Scientist: The target is the molybdopterin synthase sulfur carrier subunit from Leptospira.

Target sequence: MVVQILFFAAMKDYFPSQDRLELSESTNVRSLRETLAERKPEASSLLSLSRFAVNQTVVNDDHILQEGVVIAVLPPSSGG

Starting minibinder: GFFELMRTLAEQVPYANFKKLRAIETLAERRLPEFLEELERRGDQPMMNQAVRAGVELHAAIQAQRAKLRRIYGGEEDQ

This is the structural model for those sequences.
């Protein structure tokens, strides 16, 4: 399945502001977080702290992704 | 507050140059996670979803304006 991902704020230090990824069927948010961390290990800590929203709804790591959804990766606020 | 800020920034986007767009984007991307953290502490999931919607819509408007400016100026963002 193919999804669109929007990277906000400090995520753009590691990824483009938006991208499309091909994922296995029945991929959940946890697996997507792991895939992104494998592609950019430098972002692993920030990814672990980031919220994911699917089609503008904040979800947890068990949420199953579907074809064509738009995912927003929302890192926490940085101090200062 | 937050939603008034997002609305105000969205109104400015169609008239912004590259420098103003970067400033708008930076401010919005700082304020959104701050607000989400507050809302999560309160357990206000419906408002968290509304805040994310506002942020995603503003992001789309910024990218559209940036694309328009690139067409006009040949991709030079610091003019």
């Amino acid at each position: 399945m193919v999804v669109q991902i929007l990277f906000f704020a400090a995520m753009k230090d590691y990824f483009p502001s938006q991208d499309r990824l091909e994922l296995s069927e029945s991929t959940n948010v946890r697996s997507l977080r792991e895939t992104l961390a494998e592609r950019k290990p430098e972002a692993s800590s920030l990814l672990s702290l980031s919220r994911f929203a699917v089609n503008q709804t904040v979800v947890n790591d068990d949420h199953i992704l579907q074809e064509g959804v738009v995912i927003a990766v929302l890192p926490p606020s940085s101090g200062g | 507050g937050f939603f008034e800020l997002m609305r105000t920034l969205a109104e400015q986007v169609p008239y912004a140059n590259f420098k103003k767009l970067r400033a708008i984007e930076t401010l919005a991307e700082r304020r959104l996670p701050e607000f989400l953290e507050e809302l999560e502490r309160r357990g206000d999931q419906p408002m968290m979803n509304q805040a994310v919607r506002a942020g995603v819509e503003l992001h789309a408007a910024i990218q559209a304006q940036r694309a328009k400016l690139r067409r006009i100026y040949g991709g030079e963002e610091d003019q």

All structures and binding effects discussed here are computed rather than measured.

The first step is E37D, in binder helix 2. E37 rests against the target's S77 and forms hydrogen bonds with it, including to its backbone. Is this a gain-of-affinity substitution?

Colleague: Yes, predicted affinity improves greatly. D37 keeps the backbone hydrogen bond, forms a salt bridge with target R51 and contacts target P76, which binder P33 stops touching. The shorter side chain probably positions its negative charge better for R51. This variant becomes the template, the design on which further substitutions are made.

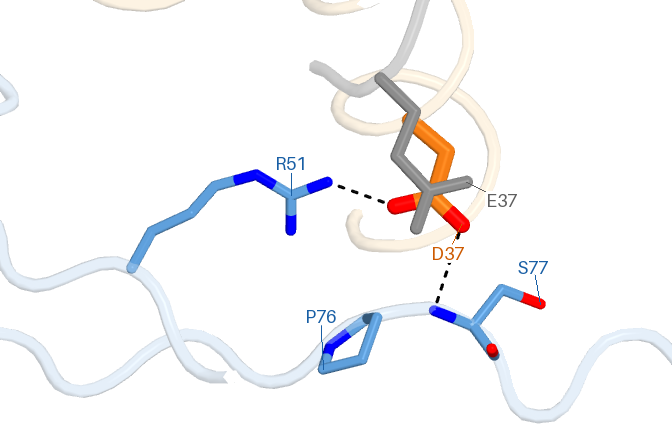
E37D is shown with the old side chain in gray, the new one in orange, and target R51, P76 and S77 in blue. Only one of the repeated predictions is pictured each time, with dashes for its possible hydrogen bonds; the text counts only contacts that most of the models share.

Scientist: In binder helix 3, Q45 hydrogen-bonds to the backbone of target V58. Could Q45A boost binding?

Colleague: No, predicted binding stays about level, so the template keeps Q45. Alanine makes no lasting target contact, which suggests that the hydrogen bond contributes little.

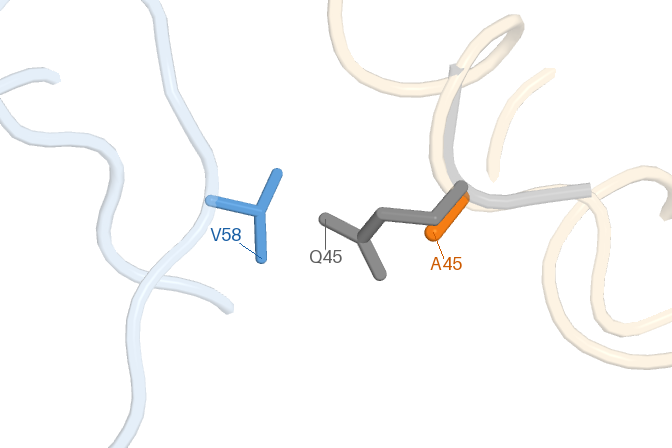
Q45A is shown with target V58.

Scientist: L36, in binder helix 2, lies against target R51 and L74. Would you expect L36R to loosen the binder's hold?

Colleague: Yes, the predicted hold loosens sharply. No reliable bound arrangement emerges, so the new contacts are unknown. A positive charge beside R51, in place of hydrophobic packing, may be the cause.

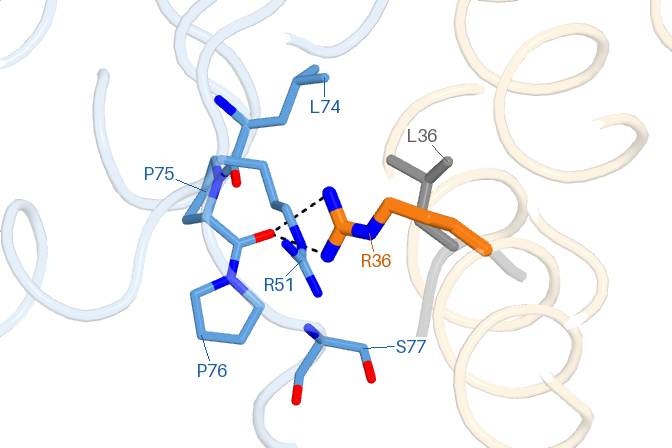
L36R is shown with target R51, L74, P75, P76 and S77.

Scientist: E29, in the same helix, touches target A9 and forms a salt bridge with target K12. In what direction, if any, would E29F move binding?

Colleague: It stays roughly put in the predictions, and E29 remains. F29 contacts target F8 and A9, but the salt bridge goes and binder L32 loses contact with F8. The gains and losses may cancel.

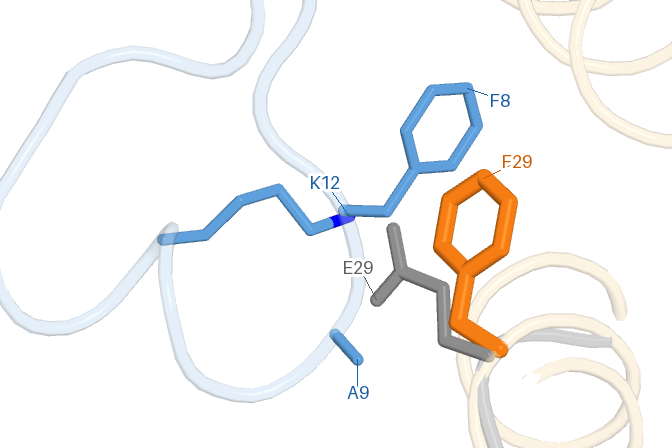
E29F is shown with target F8, A9 and K12.

Scientist: L36E puts an acid where the binder's leucine meets target R51 and L74. Would this variant outcompete the template?

Colleague: No, it is predicted to lose by a wide margin. E36 forms a salt bridge with R51 but gives up L74. Binder E29 gains a hydrogen bond to the target backbone, while D37 and Q45 lose theirs, and binder V56 leaves target L6. Pairing charges apparently cannot replace leucine's packing.

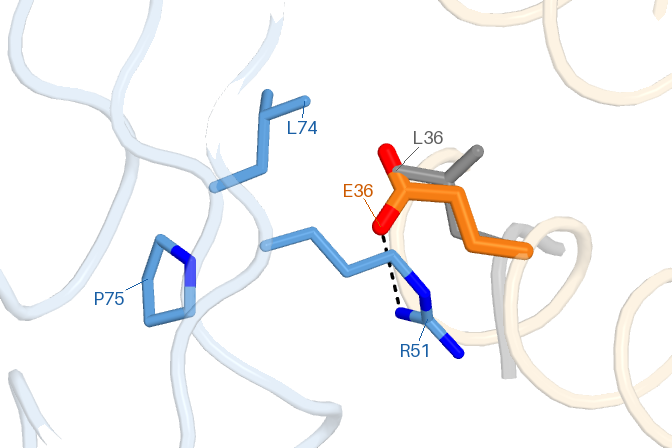
L36E is shown with target R51, L74 and P75.

Scientist: L36F offers those same target residues an aromatic ring instead of leucine. Is binding preserved?

Colleague: Yes, predicted binding is essentially preserved, though the template keeps leucine. F36 contacts target R51, L74 and V58. Binder L32 picks up L74, binder E40 settles against R51, and binder V52 trades L74 for target A53. A large hydrophobic side chain seems to be what matters here.

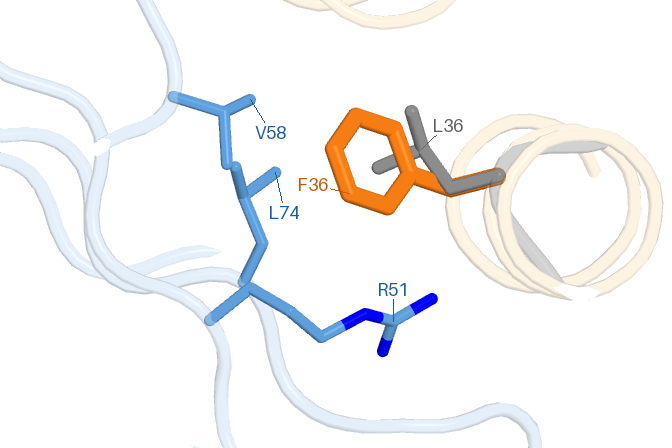
L36F is shown with target R51, V58 and L74.

Scientist: H59, in binder helix 3, sits against target L6 and F8. Does H59P raise affinity?

Colleague: No, it greatly reduces predicted affinity. P59 retains only F8. Binder V56 also loses target L6, binder E29 loses target A9, and binder E25 loses its salt bridge with target K12. Proline lacks the backbone NH that helical hydrogen bonds need, so a distorted helix could explain these scattered losses.

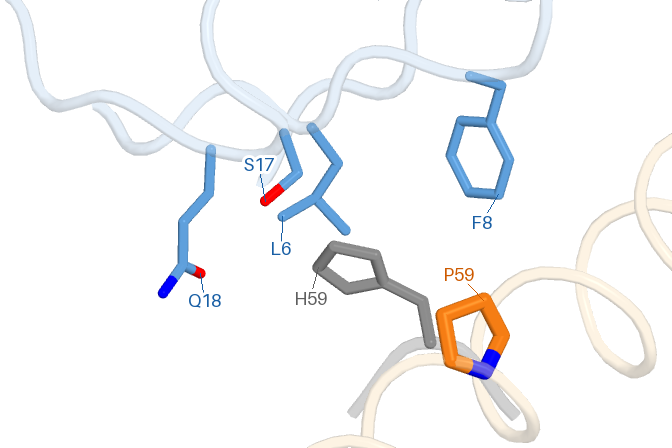
H59P is shown with target L6, F8, S17 and Q18.

Scientist: M48, also in helix 3, contacts target V58. Could M48S strengthen binding?

Colleague: No, binding is expected to fall steeply. S48 has no stable target contact. Binder E29 and P33 gain contacts, but L36 loses target L74, V56 loses target F8, and D37 loses its bond to the backbone of target S77. Serine is probably too small and polar to stand in for methionine.

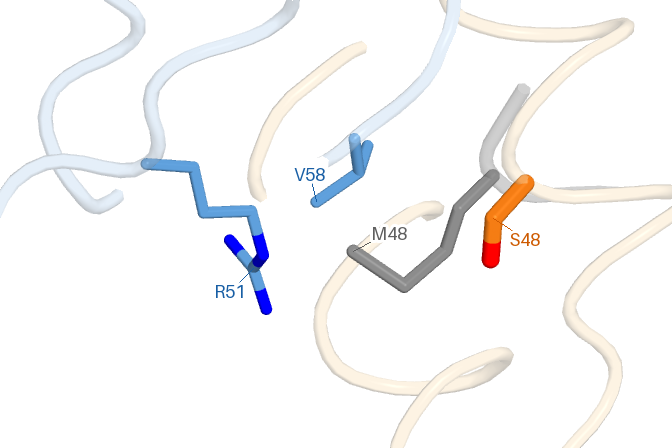
M48S is shown with target R51 and V58.

Scientist: Q45R replaces the binder glutamine that bonds to the backbone of target V58. Would you expect a looser hold?

Colleague: No, the modelled hold is about the same, and Q45 stays. R45 keeps the hydrogen bond and also leans on V58. Since neither removing nor adding contact matters much, this position appears tolerant.

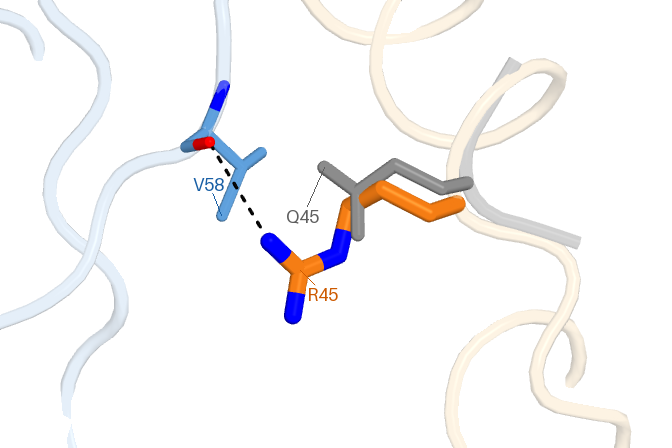
Q45R is shown with target V58.

Scientist: Q63, in binder helix 3, only grazes target S17 and Q18. Which way, if any, would Q63E move binding?

Colleague: Neither way to any clear degree, by prediction, so the template stands. E63 is just as marginal a contact, probably too peripheral for its charge to matter.

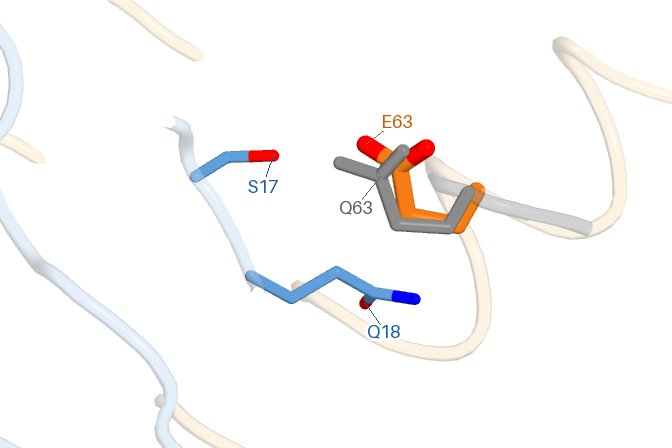
Q63E is shown with target S17 and Q18.

Scientist: G55, in that helix too, hardly reaches target F8. Would the G55Y variant outcompete the template?

Colleague: No, it is predicted to fall far behind. Y55 presses against target F8 and L74, while binder H59 loses target L6. Those contacts alone don't explain so large a drop, but the bulky ring may crowd a spot where glycine lets the helix lie close.

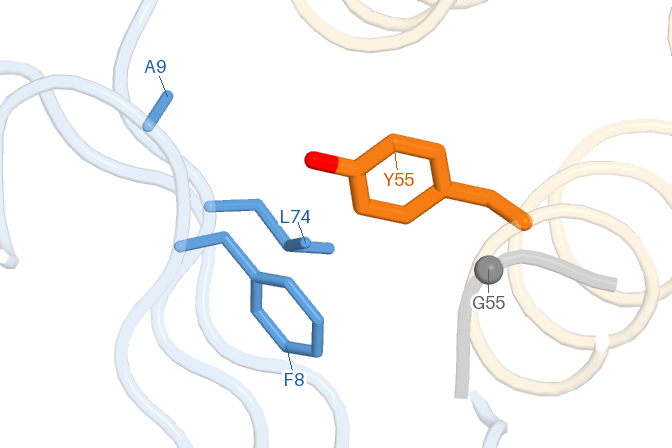
G55Y is shown with target F8, A9 and L74.

Scientist: L36T puts threonine where the binder's leucine touches target R51 and L74. Is binding preserved?

Colleague: No, predicted binding is much reduced. T36 makes no consistent target contact, although binder M48 now meets R51. Threonine is probably too short and polar to fill the space.

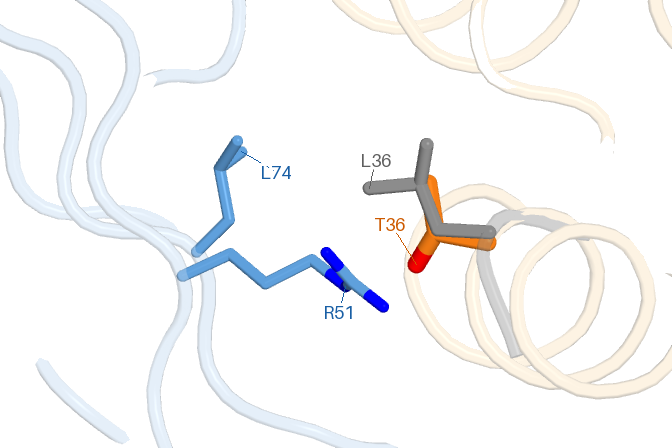
L36T is shown with target R51 and L74.

Scientist: And L36Q, with glutamine replacing that leucine beside target R51 and L74: is it a gain-of-affinity substitution?

Colleague: No, computed affinity drops heavily. Q36 keeps R51 but not L74. Binder D37 and M48 gain packing against target S77 and R51 respectively, while binder Q45 loses its hydrogen bond. Length without hydrophobic character appears insufficient.

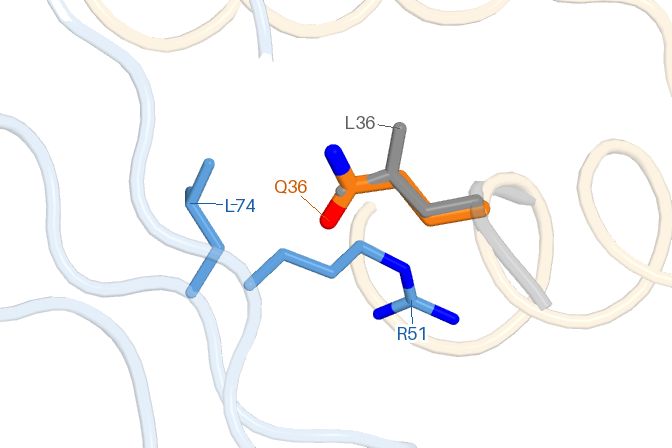
L36Q is shown with target R51 and L74.

Scientist: M48I changes the binder methionine lying against target V58. Could it boost binding?

Colleague: No, it reduces predicted binding, though less than serine does. I48 still contacts V58, but binder Q45 loses its bond to that residue's backbone. Binder E40 gains packing against target R51, and binder H59 bonds to the backbone of target S17. Methionine's long, flexible chain may fit better than a branched one.

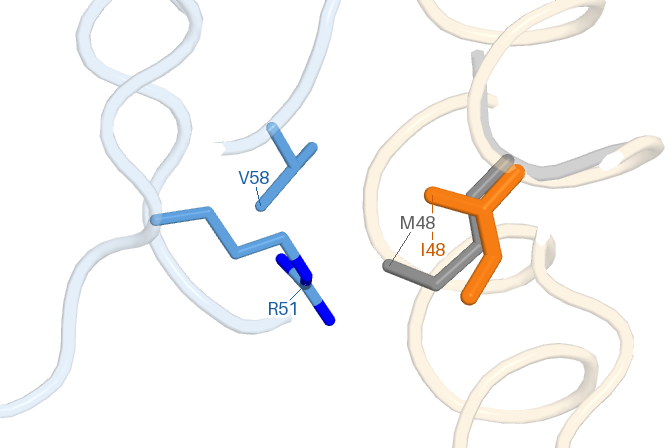
M48I is shown with target R51 and V58.

Scientist: P33, in binder helix 2, touches target S77. Would you expect P33V to loosen the hold?

Colleague: No, it tightens the predicted hold, and V33 joins D37 in the template. Valine contacts target A9 and P75 as well as S77. Binder E29 gains target F8 and a bond to A9's backbone, and binder E40 packs against target R51, though binder V56 loses F8. Broader nonpolar contact may help, as may removing a proline from the helix.

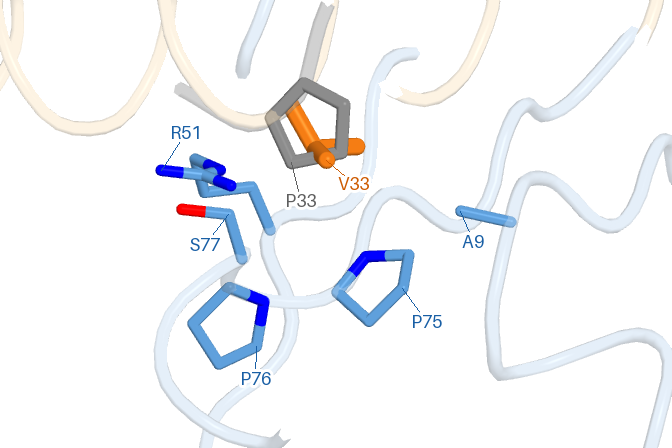
P33V is shown with target A9, R51, P75, P76 and S77.

Scientist: R53, in binder helix 3, rests on target Q56. In what direction, if any, would R53K move binding?

Colleague: Predicted binding stays about where it is, and R53 is kept. K53 also rests on Q56, so either long, positively charged side chain seems to serve.

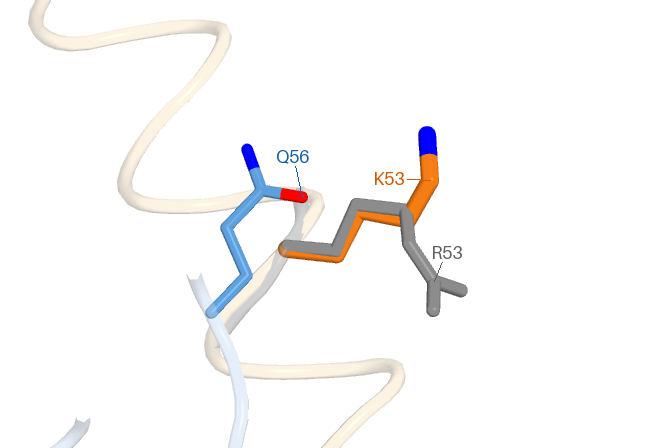
R53K is shown with target Q56.

Scientist: Binder D37 now pairs with target R51, touches P76 and hydrogen-bonds to S77. Would the D37Y variant outcompete the template?

Colleague: No, it is expected to lose heavily. Y37 merely brushes S77, binder L36 loses R51, and binder H59 loses a hydrogen bond to target Q18. Together with the glutamate comparison, this suggests that both small size and negative charge matter here.

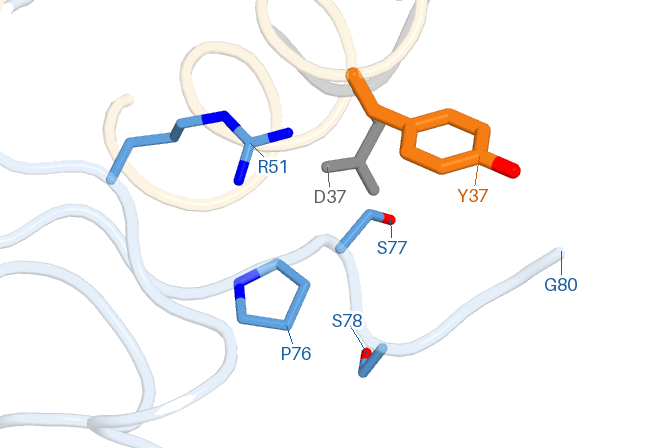
D37Y is shown with target R51, P76, S77, S78 and G80.

Scientist: V56, in binder helix 3, contacts target L6 and Q56. Is binding preserved in the V56F variant?

Colleague: No, predicted binding is reduced. F56 keeps both contacts and adds target V70 and A72, but binder V52 loses target L74, and binder H59 loses target F8 and its bond to Q18. The larger ring seems to gain its contacts at its neighbours' expense.

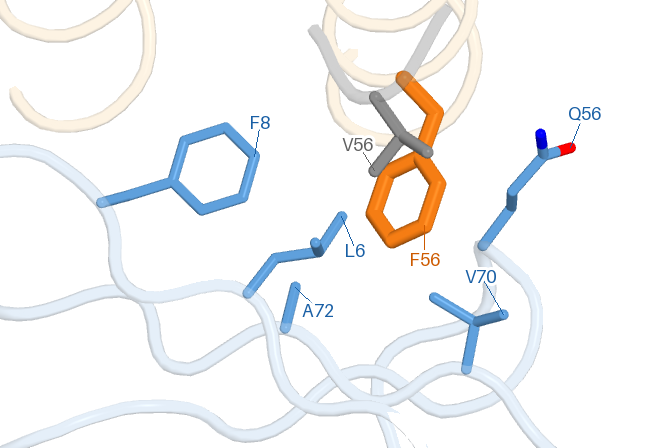
V56F is shown with target L6, F8, Q56, V70 and A72.

Scientist: Which design comes out best overall?

Colleague: The one carrying E37D and P33V. It is predicted to bind far better than the starting design, and its interface is modelled with confidence.

Final sequence: GFFELMRTLAEQVPYANFKKLRAIETLAERRLVEFLDELERRGDQPMMNQAVRAGVELHAAIQAQRAKLRRIYGGEEDQ

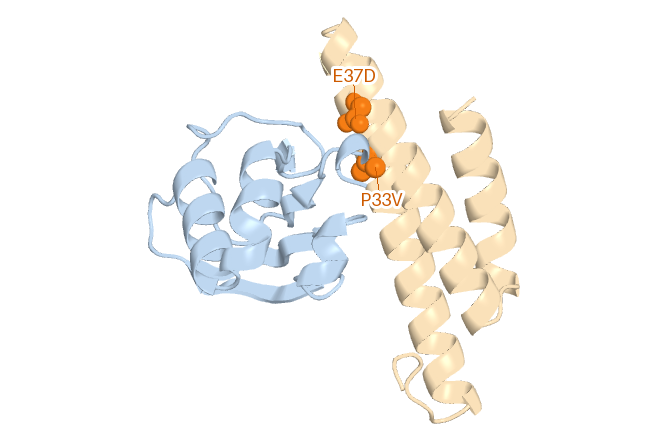
The final complex is shown with the target in pale blue, the binder in pale orange, and the side chains from E37D and P33V as orange spheres.

Scientist: What does this target want from a binder?

Colleague: The predictions favor hydrophobic packing from two helices, supported by well-placed acids. On binder helix 2, they favor leucine or phenylalanine at 36 against target R51 and L74, aspartate at 37 for target R51 and S77, and valine over proline at 33. Binder E25 and E29 pair with target K12, and E40 with R51, though position 29 can trade its charge for aromatic packing.

On helix 3, they favor methionine at 48 against target V58, glycine at 55, a compact valine at 56, and histidine at 59 against target L6 and F8. Binder positions 45, 53 and 63 tolerate the substitutions tried.

The predictions argue against polar or charged residues at 36, glutamate or tyrosine at 37, serine or isoleucine at 48, bulky rings at 55 and 56, and proline at 59. A new contact is best judged alongside whatever it displaces elsewhere.